This site is marked by one tryptophan, a broad, flat, mostly greasy side chain standing in a target loop beside a long helical surface. The target is V-type sodium ATPase subunit E from Carnobacterium, part of a membrane machine that couples ATP to sodium transport. The binder is a 63-residue miniprotein: helix 1, a proline-rich loop, then helix 2. Every structure and binding result here is calculated, not measured, and only experiments could confirm it.

Target sequence: MSDLKLLTDRLIENKKSEVQDKINEAEAEKEQLLAESAENLAEEKAKQIILIDSRLARKFEQDKHTLQINKRNQLLSEKQKVLTIVFNEAEKQMNQWTDSEFQQFLLAVLKQHKDSESIELIVGQESVNKVSNDWIDKVAKEVVNVQLSTKTISKKNGFILKKSGIQYNYLFDELVKDIKGQLVSSVSKQLFD
Starting binder sequence: DDDDTRERLIRDLVESIKLLIMVPAAARGKDGRNPPPLLPALMPLFTDAVDEVADEVAAEKRR

Modelled complex:
Amino acid sequence: MSDLKLLTDRLIENKKSEVQDKINEAEAEKEQLLAESAENLAEEKAKQIILIDSRLARKFEQDKHTLQINKRNQLLSEKQKVLTIVFNEAEKQMNQWTDSEFQQFLLAVLKQHKDSESIELIVGQESVNKVSNDWIDKVAKEVVNVQLSTKTISKKNGFILKKSGIQYNYLFDELVKDIKGQLVSSVSKQLFD
Amino acid sequence: DDDDTRERLIRDLVESIKLLIMVPAAARGKDGRNPPPLLPALMPLFTDAVDEVADEVAAEKRR
């Protein structure tokens, strides 16, 4: 009787302990699964944050480069406007030279041709009143053998020298055009370097 | 005054351009087509003045 009860009581206690162990194992497994899920979510979140930061950094650098290009293009545009104003005003002032200023430039040019036997001077129509046969005879012929042509260049300022079948072009619009091409090219190259 | 300064710089640029036109033209008669070498000497001065005017315009737009 007492041996049977003692054996029965031990069997019940062994079952209760076994059941409690299984409950403890299930709770430990649940806690481990939740910890693994939290760790996986934290890793995925960190990975997504890195991707978002990389995308934002790239977007920022792209926008920065676009703004830099736009600023450089605006500066180039302003420089080209300044050059246009300057060239137009320079040509206008040369076209509006007094007789003395025009003659001084013409004499400086003629001095470079003083070894020539004969020069035909053809004046632009808009400059013809700044040179006379009297001035040629008294002033220009002291420097070089030059004759004023009866022909003029329609709607031009400045002059052309004909010498030995060669024409030397000193029309003011052509002089400005020559310098304009060289300076605009040099300024543009410097801005892109 | 910004307007007075810009006007002076533009006037100086115009005078520089007239010299860059007149001096080479007066010297090219011997071969009829080549400008003399004055342009390379004056180019940096002209470029600096253009940059100064453009910088002043850019500064005005930021204000």

The tryptophan is W97. In the starting model, the binder's M22 touches it and the target's F105. Helix 1 also lies along the target's V86, F87, A90 and M94, while helix 2 runs past L83, L183, K79 and E78. Charged and polar target residues, such as K79, E78, Q93 and D178, border the greasy ones. The starting binder is the first baseline; a design replaces it only if its predicted binding is better.

Q: The first design carries A26L (alanine 26 becomes leucine) and A54M. In the baseline, A26 on helix 1 touches the target's A108, and A54 on helix 2 touches E78 and K79. Pick the right word for this variant's predicted binding: stronger or weaker?

A: Neither; about equal, so the baseline stays. L26 now reaches the target's F105 and V109 as well as A108, and M54 keeps E78 and K79. T47 gains a hydrogen bond to Q190, but K61 loses its salt bridge with E78. Gains and losses may roughly cancel.

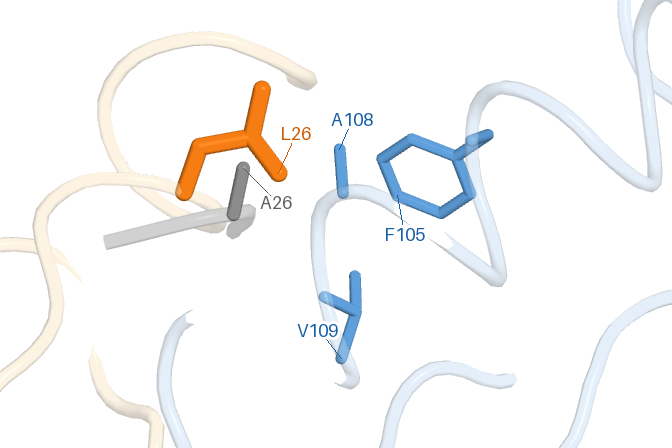
Close-up of A26L, with the old side chain gray, the new one orange and the target's F105, A108 and V109 blue. These views use one predicted model apiece and draw its polar contacts as dashes; the text counts only contacts that most of the models share.

Q: The next design makes one replacement, I21V. I21 sits on helix 1 and touches the target's M94, L175, V176 and I179. Is this binder predicted to be a worse binder than the baseline?

A: Yes, it is predicted to bind worse, and I21 is kept. The model no longer places the binder reliably, so there are no new contacts to read. Valine is smaller than isoleucine, and probably fills this greasy pocket less well.

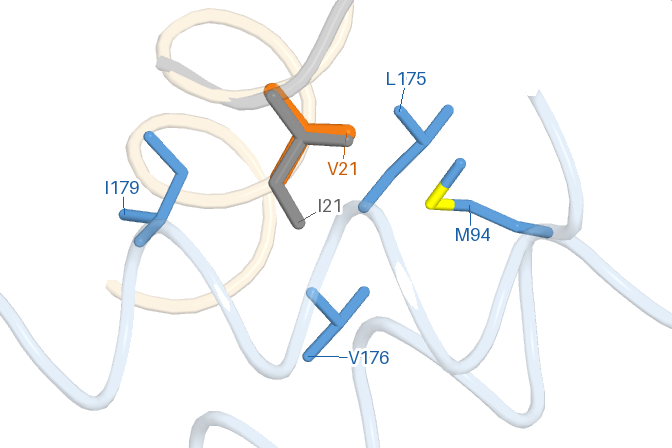
Close-up of I21V with the target's M94, L175, V176 and I179.

Q: K61R swaps one positive side chain for another near the end of helix 2, where K61 forms a salt bridge with the target's E78. How would you describe the predicted impact on binding?

A: Negligible, most likely; the baseline is unchanged. R61 keeps the salt bridge with E78 but also lies close to the target's K81, which has the same charge. Since the charge is preserved, a small effect is unsurprising.

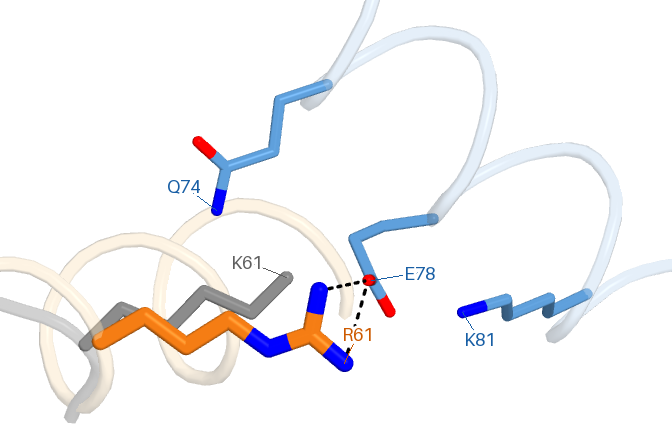
Close-up of K61R with the target's Q74, E78 and K81.

Q: This design combines I10V and L39Q. I10, early in helix 1, has only marginal contact with the target's I85 and V86; L39, in the loop, touches Q182. Would you predict stronger or weaker binding?

A: Weaker, by prediction, and neither replacement is kept. No dependable placement emerges, so the contacts cannot explain the loss. Both replacements give up greasy bulk, which may matter, but the pair cannot show which one does the harm.

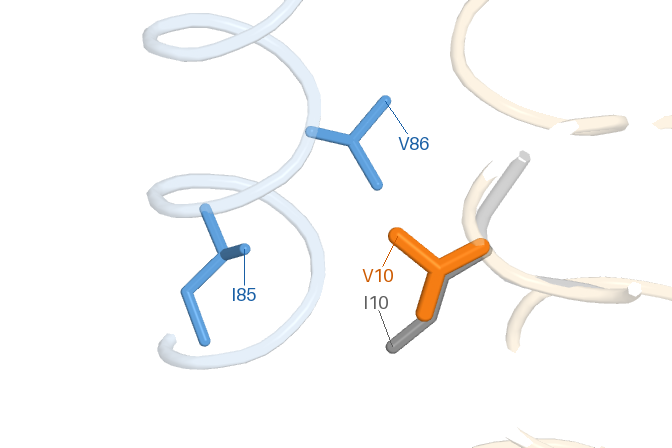
Close-up of I10V with the target's I85 and V86.

Q: L13K and M22Q both fall on helix 1. L13 touches the target's V86, and M22 touches W97 and F105. Is the double variant predicted to be a worse binder than the baseline?

A: Yes, it is predicted to bind far worse, so L13 and M22 remain. The model offers no trustworthy arrangement to inspect. A charged side chain and a polar one replace two greasy ones facing greasy or aromatic residues, a likely mismatch, though the two effects are not separated.

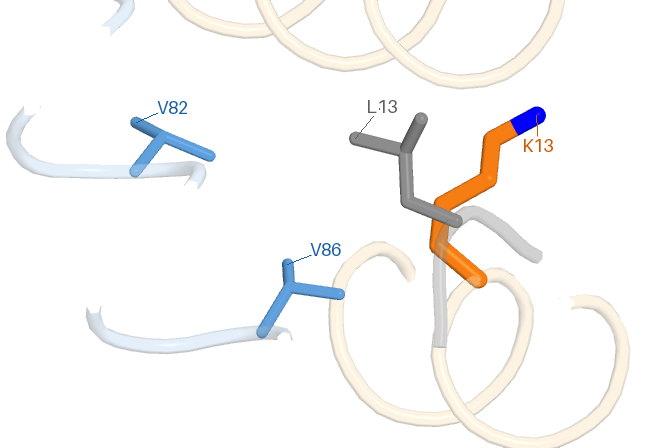
Close-up of L13K with the target's V82 and V86.

Q: V14T and K30I come together. V14 on helix 1 touches the target's V86, E89 and A90, while K30 in the loop only grazes Q112. What is the predicted impact on binding?

A: Negative, most likely, and the baseline stands. The variant's pose is too uncertain to supply contacts. Threonine is more polar than valine and may suit V86 and A90 less well, but K30I could also contribute.

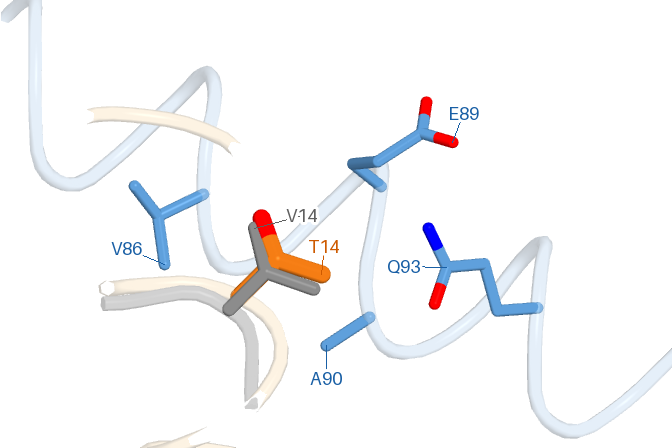
Close-up of V14T with the target's V86, E89, A90 and Q93.

Q: T47E puts a negative charge on helix 2 where T47 touches the target's Q190. Which word fits its predicted binding: stronger or weaker?

A: Neither; the prediction is about equal, and T47 stays. E47 makes no lasting contact with the target. The touch on Q190 therefore seems to contribute little.

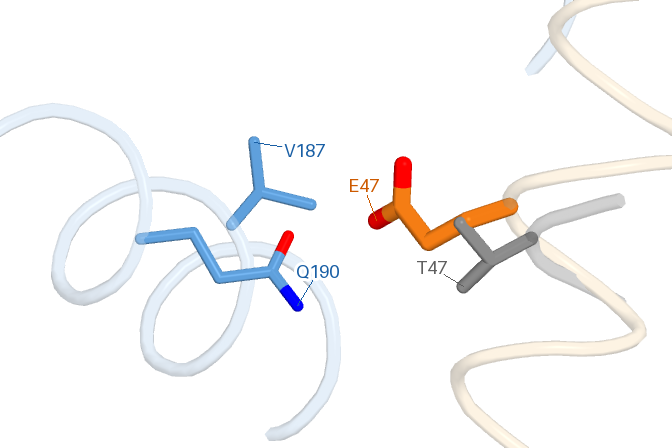
Close-up of T47E with the target's V187 and Q190.

Q: Two aromatic replacements arrive together, L13W and A58F. L13 on helix 1 touches the target's V86; A58 on helix 2 has no steady target contact. Is the result predicted to be a worse binder than the baseline?

A: Yes, worse by prediction, and both original residues are kept. The model does not settle on a believable pose. Tryptophan is much bulkier than leucine and may not fit beside V86, but A58F adds bulk too, so the cause stays open.

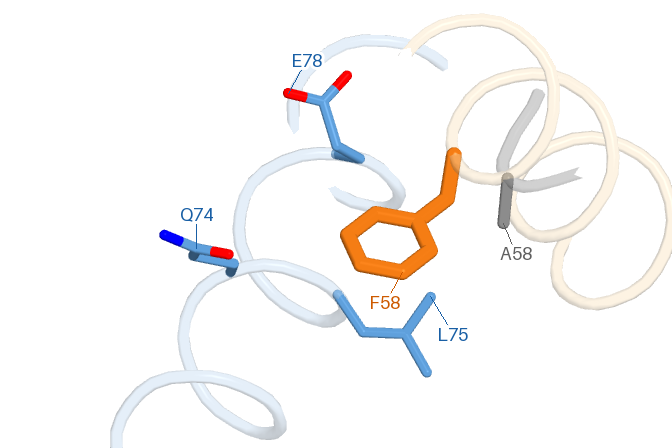
Close-up of A58F with the target's Q74, L75 and E78.

Q: L20M and V50L alter one residue on each helix. L20 has slight contact with the target's I179, and V50 touches K79. How would you describe their predicted joint impact on binding?

A: Positive, most likely. Both replacements are carried forward in a new baseline. M20 now touches the target's L183, while L50 reaches V82, L83 and V187 as well as K79. The added greasy contact probably helps, though the pair does not divide the credit.

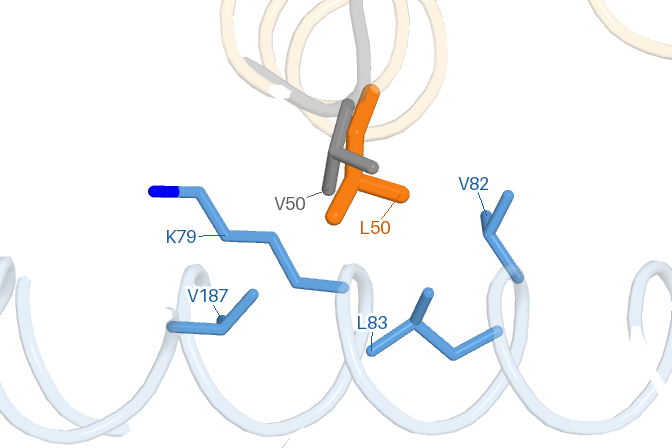
Close-up of V50L with the target's K79, V82, L83 and V187.

Q: On the new baseline, M22N and V53L are made together. M22 touches the target's W97 and F105; V53 on helix 2 touches V82. Stronger or weaker predicted binding?

A: Weaker, and by a large predicted margin; the baseline keeps M22 and V53. There is no reliable pose to compare. Asparagine is shorter and more polar than methionine, a probable poor match for two aromatic residues, although V53L may share the blame.

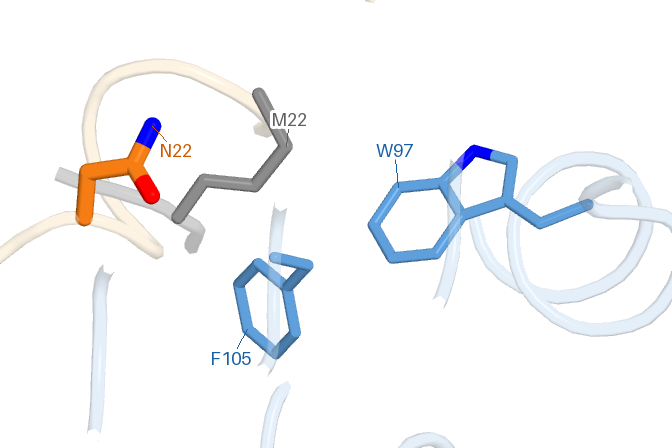
Close-up of M22N with the target's W97 and F105.

Q: E15Y and K18D change two charged residues on helix 1. E15 only brushes the target's Q93, whereas K18 touches A90 and M94 and hydrogen-bonds to Q93. Is this predicted to be a worse binder than the baseline?

A: Yes, far worse by prediction, so E15 and K18 stay. The model cannot place the variant with confidence. K18D shortens the side chain and reverses its charge, which probably forfeits K18's contacts, but E15Y is not ruled out as a cause.

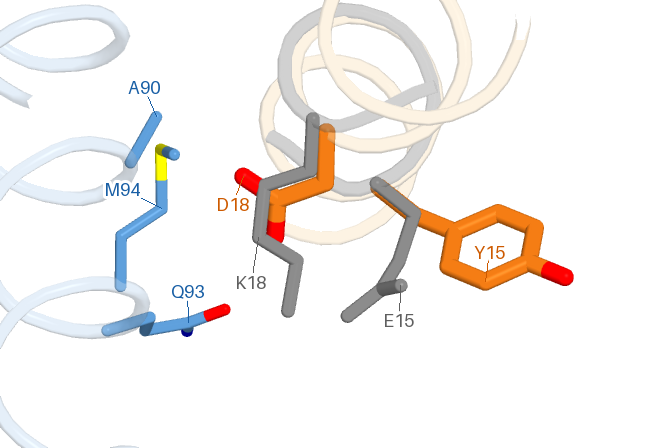
Close-up of K18D and E15Y with the target's A90, Q93 and M94.

Q: I17L and A25I keep helix 1 greasy. I17 touches the target's V86, F87 and A90; A25 touches F105 and Y170. What is their predicted impact on binding?

A: Negligible, most likely, and neither is adopted. L17 adds the target's I179 to its contacts, and I25 adds L175. K18 also touches Q93, and the backbone of A26 hydrogen-bonds to Q112. These extra contacts do not explain why the prediction fails to improve.

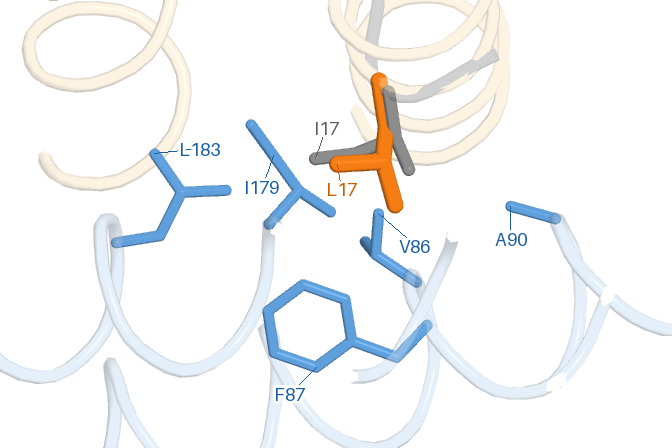
Close-up of I17L with the target's V86, F87, A90, I179 and L183.

Q: K61R returns, now with R62S beside it. K61 touches the target's E78, forms a salt bridge with it and lies close to the like-charged K81; R62 has no steady target contact. Would you predict stronger or weaker binding?

A: Neither; about equal, by prediction, and the baseline holds. R61 retains the salt bridge and the nearness to K81, while S62 still touches nothing steadily. Little changes at the interface, which fits the flat result.

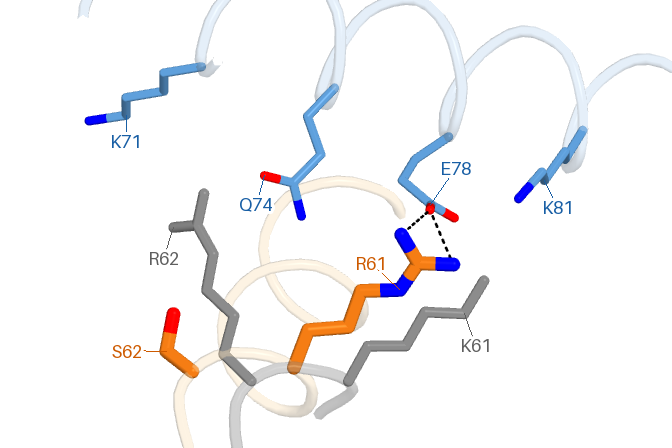
Close-up of K61R and R62S with the target's K71, Q74, E78 and K81.

Q: A25L is paired with L50K. A25 on helix 1 touches the target's F105 and Y170; L50 on helix 2 touches K79, V82, L83 and V187. Is the pair predicted to make a worse binder than the baseline?

A: Yes, far worse by prediction, and both replacements are dropped. The variant has no pose worth reading in detail. K50 would bring a positive charge to a greasy patch beside the positive K79, a plausible problem, but the part played by A25L is unknown.

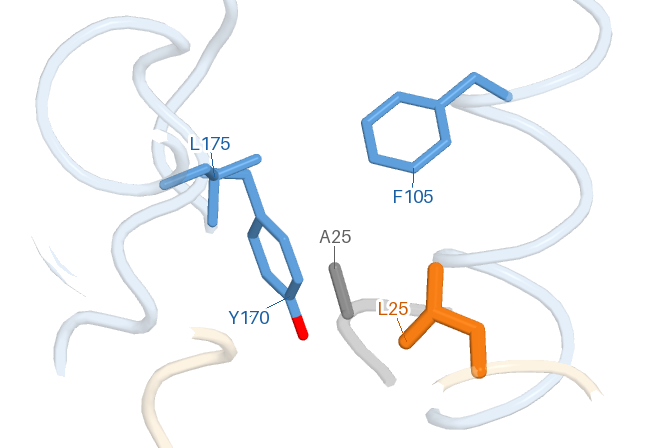
Close-up of A25L, the variant laid onto the earlier design's pose, with the target's F105, Y170 and L175.

Q: N34L and M43K are made together. N34 in the loop has no steady target contact; M43 on helix 2 touches the target's L183. How would you describe the predicted impact on binding?

A: Negative, most likely, so the baseline remains. L34 merely skims the target's D178. K43 touches S186 and hydrogen-bonds to it, and the backbone of A26 gains a hydrogen bond to Q112. The loss of greasy contact with L183 may outweigh these gains, but the pair leaves that unsettled.

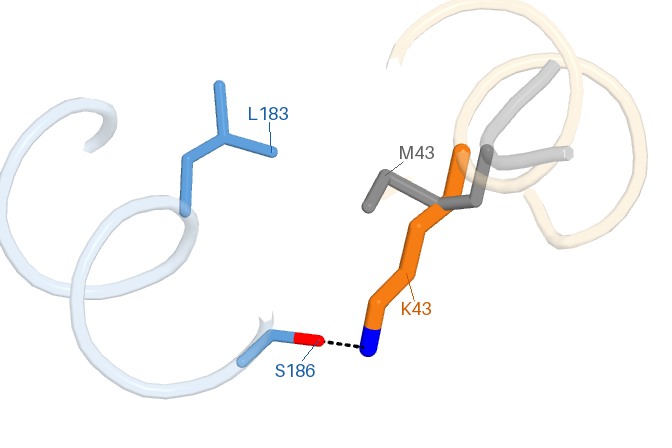
Close-up of M43K with the target's L183 and S186.

Q: A54I stands alone. A54 on helix 2 touches the target's E78 and K79. Pick a word for the variant's predicted binding: stronger or weaker?

A: Stronger, by prediction, and I54 joins the baseline. It touches the same two residues. Elsewhere, K18 touches Q93, K30 forms a salt bridge with D115 and M43 touches S186, while K61 loses its salt bridge with E78 and its nearness to K81. The larger greasy side chain may cover the site better, though its own contact list does not grow.

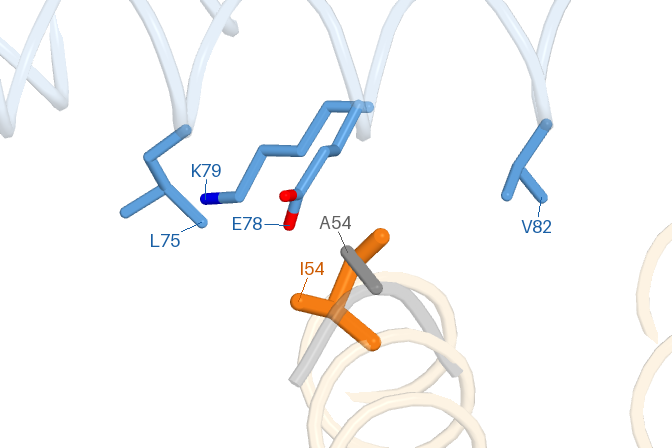
Close-up of A54I with the target's L75, E78, K79 and V82.

Q: I17T and A26I both lie on helix 1. I17 touches the target's V86, F87 and A90; A26 touches A108. Is this binder predicted to be a worse binder than the baseline?

A: No, it is predicted to bind better, and both replacements enter the baseline. T17 keeps F87 and A90 but loses V86; I26 touches F105, A108 and Q112. I21 also gains F87, P35 gains D178 and L38 gains I179, while L39 loses Q182 and M43 loses S186. The larger side chain at 26 may help, but the pair does not isolate it.

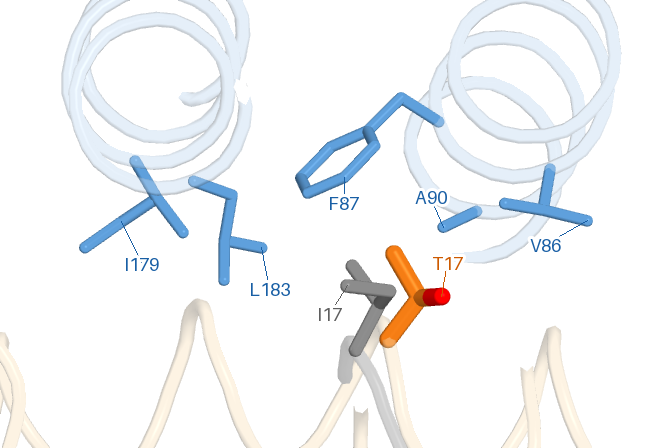
Close-up of I17T with the target's V86, F87, A90, I179 and L183.

Q: M43K is now tried alone. M43 touches the target's L183. What is its predicted impact on binding?

A: Negligible, most likely, and M43 stays. K43 touches S186 instead of L183, and L38 loses I179. A long side chain that can meet a polar neighbor may partly make up for the lost greasy contact.

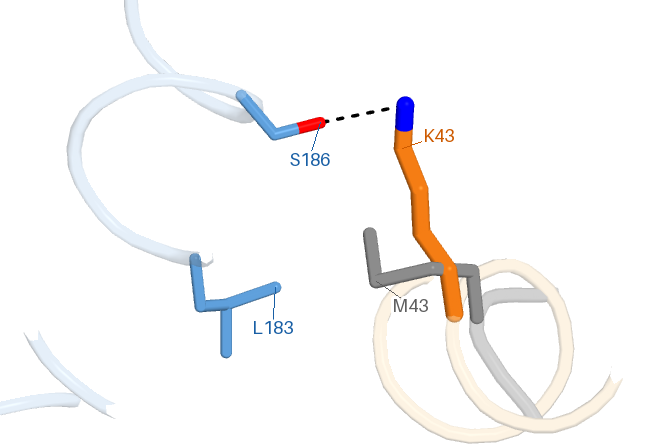
Close-up of M43K with the target's L183 and S186.

The overall best is therefore the baseline carrying L20M, V50L, A54I, I17T and A26I. It is predicted to bind far better than the starting binder, and its modelled interface is confident.

Final binder sequence: DDDDTRERLIRDLVESTKLMIMVPAIARGKDGRNPPPLLPALMPLFTDALDEVIDEVAAEKRR

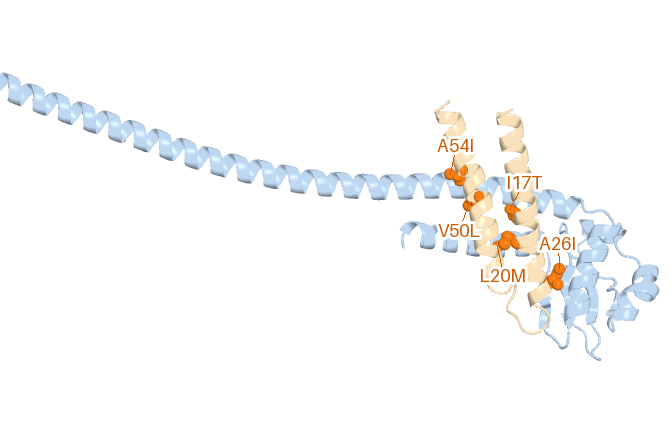
The whole final complex, with the target pale blue, the binder pale orange and the side chains that differ from the start shown as orange spheres.

What does this target want from a binder? The predictions favor a greasy face on helix 1. M22 meets the target's W97 and F105, and both designs with a polar amide there fall far, though each carries a second replacement. I21 is the clearest case: trimming it to valine, alone, is predicted to weaken binding. L13 and V14 look worth keeping beside V86, since every design that changes them does worse, always with a partner replacement.

On helix 2, leucine at 50 and isoleucine at 54 are favored. Only the gain at 54 is isolated; leucine at 50 arrives with L20M, and the design that puts lysine there also carries A25L. At 26, isoleucine looks promising but arrives with I17T, while leucine, paired with A54M, is about neutral. Position 17 need not be greasy: threonine appears in the best design.

Polar edges need matching partners. K18 suits the target's Q93, and the design that reverses its charge falls far, with E15Y alongside. At 61, either positive residue serves near E78. Positions 47 and 43 each tolerate a charged residue when changed alone. The predictions advise against polar groups facing W97 and F105, a smaller side chain at 21, and a positive charge at 50 beside K79, with doubt wherever replacements came together.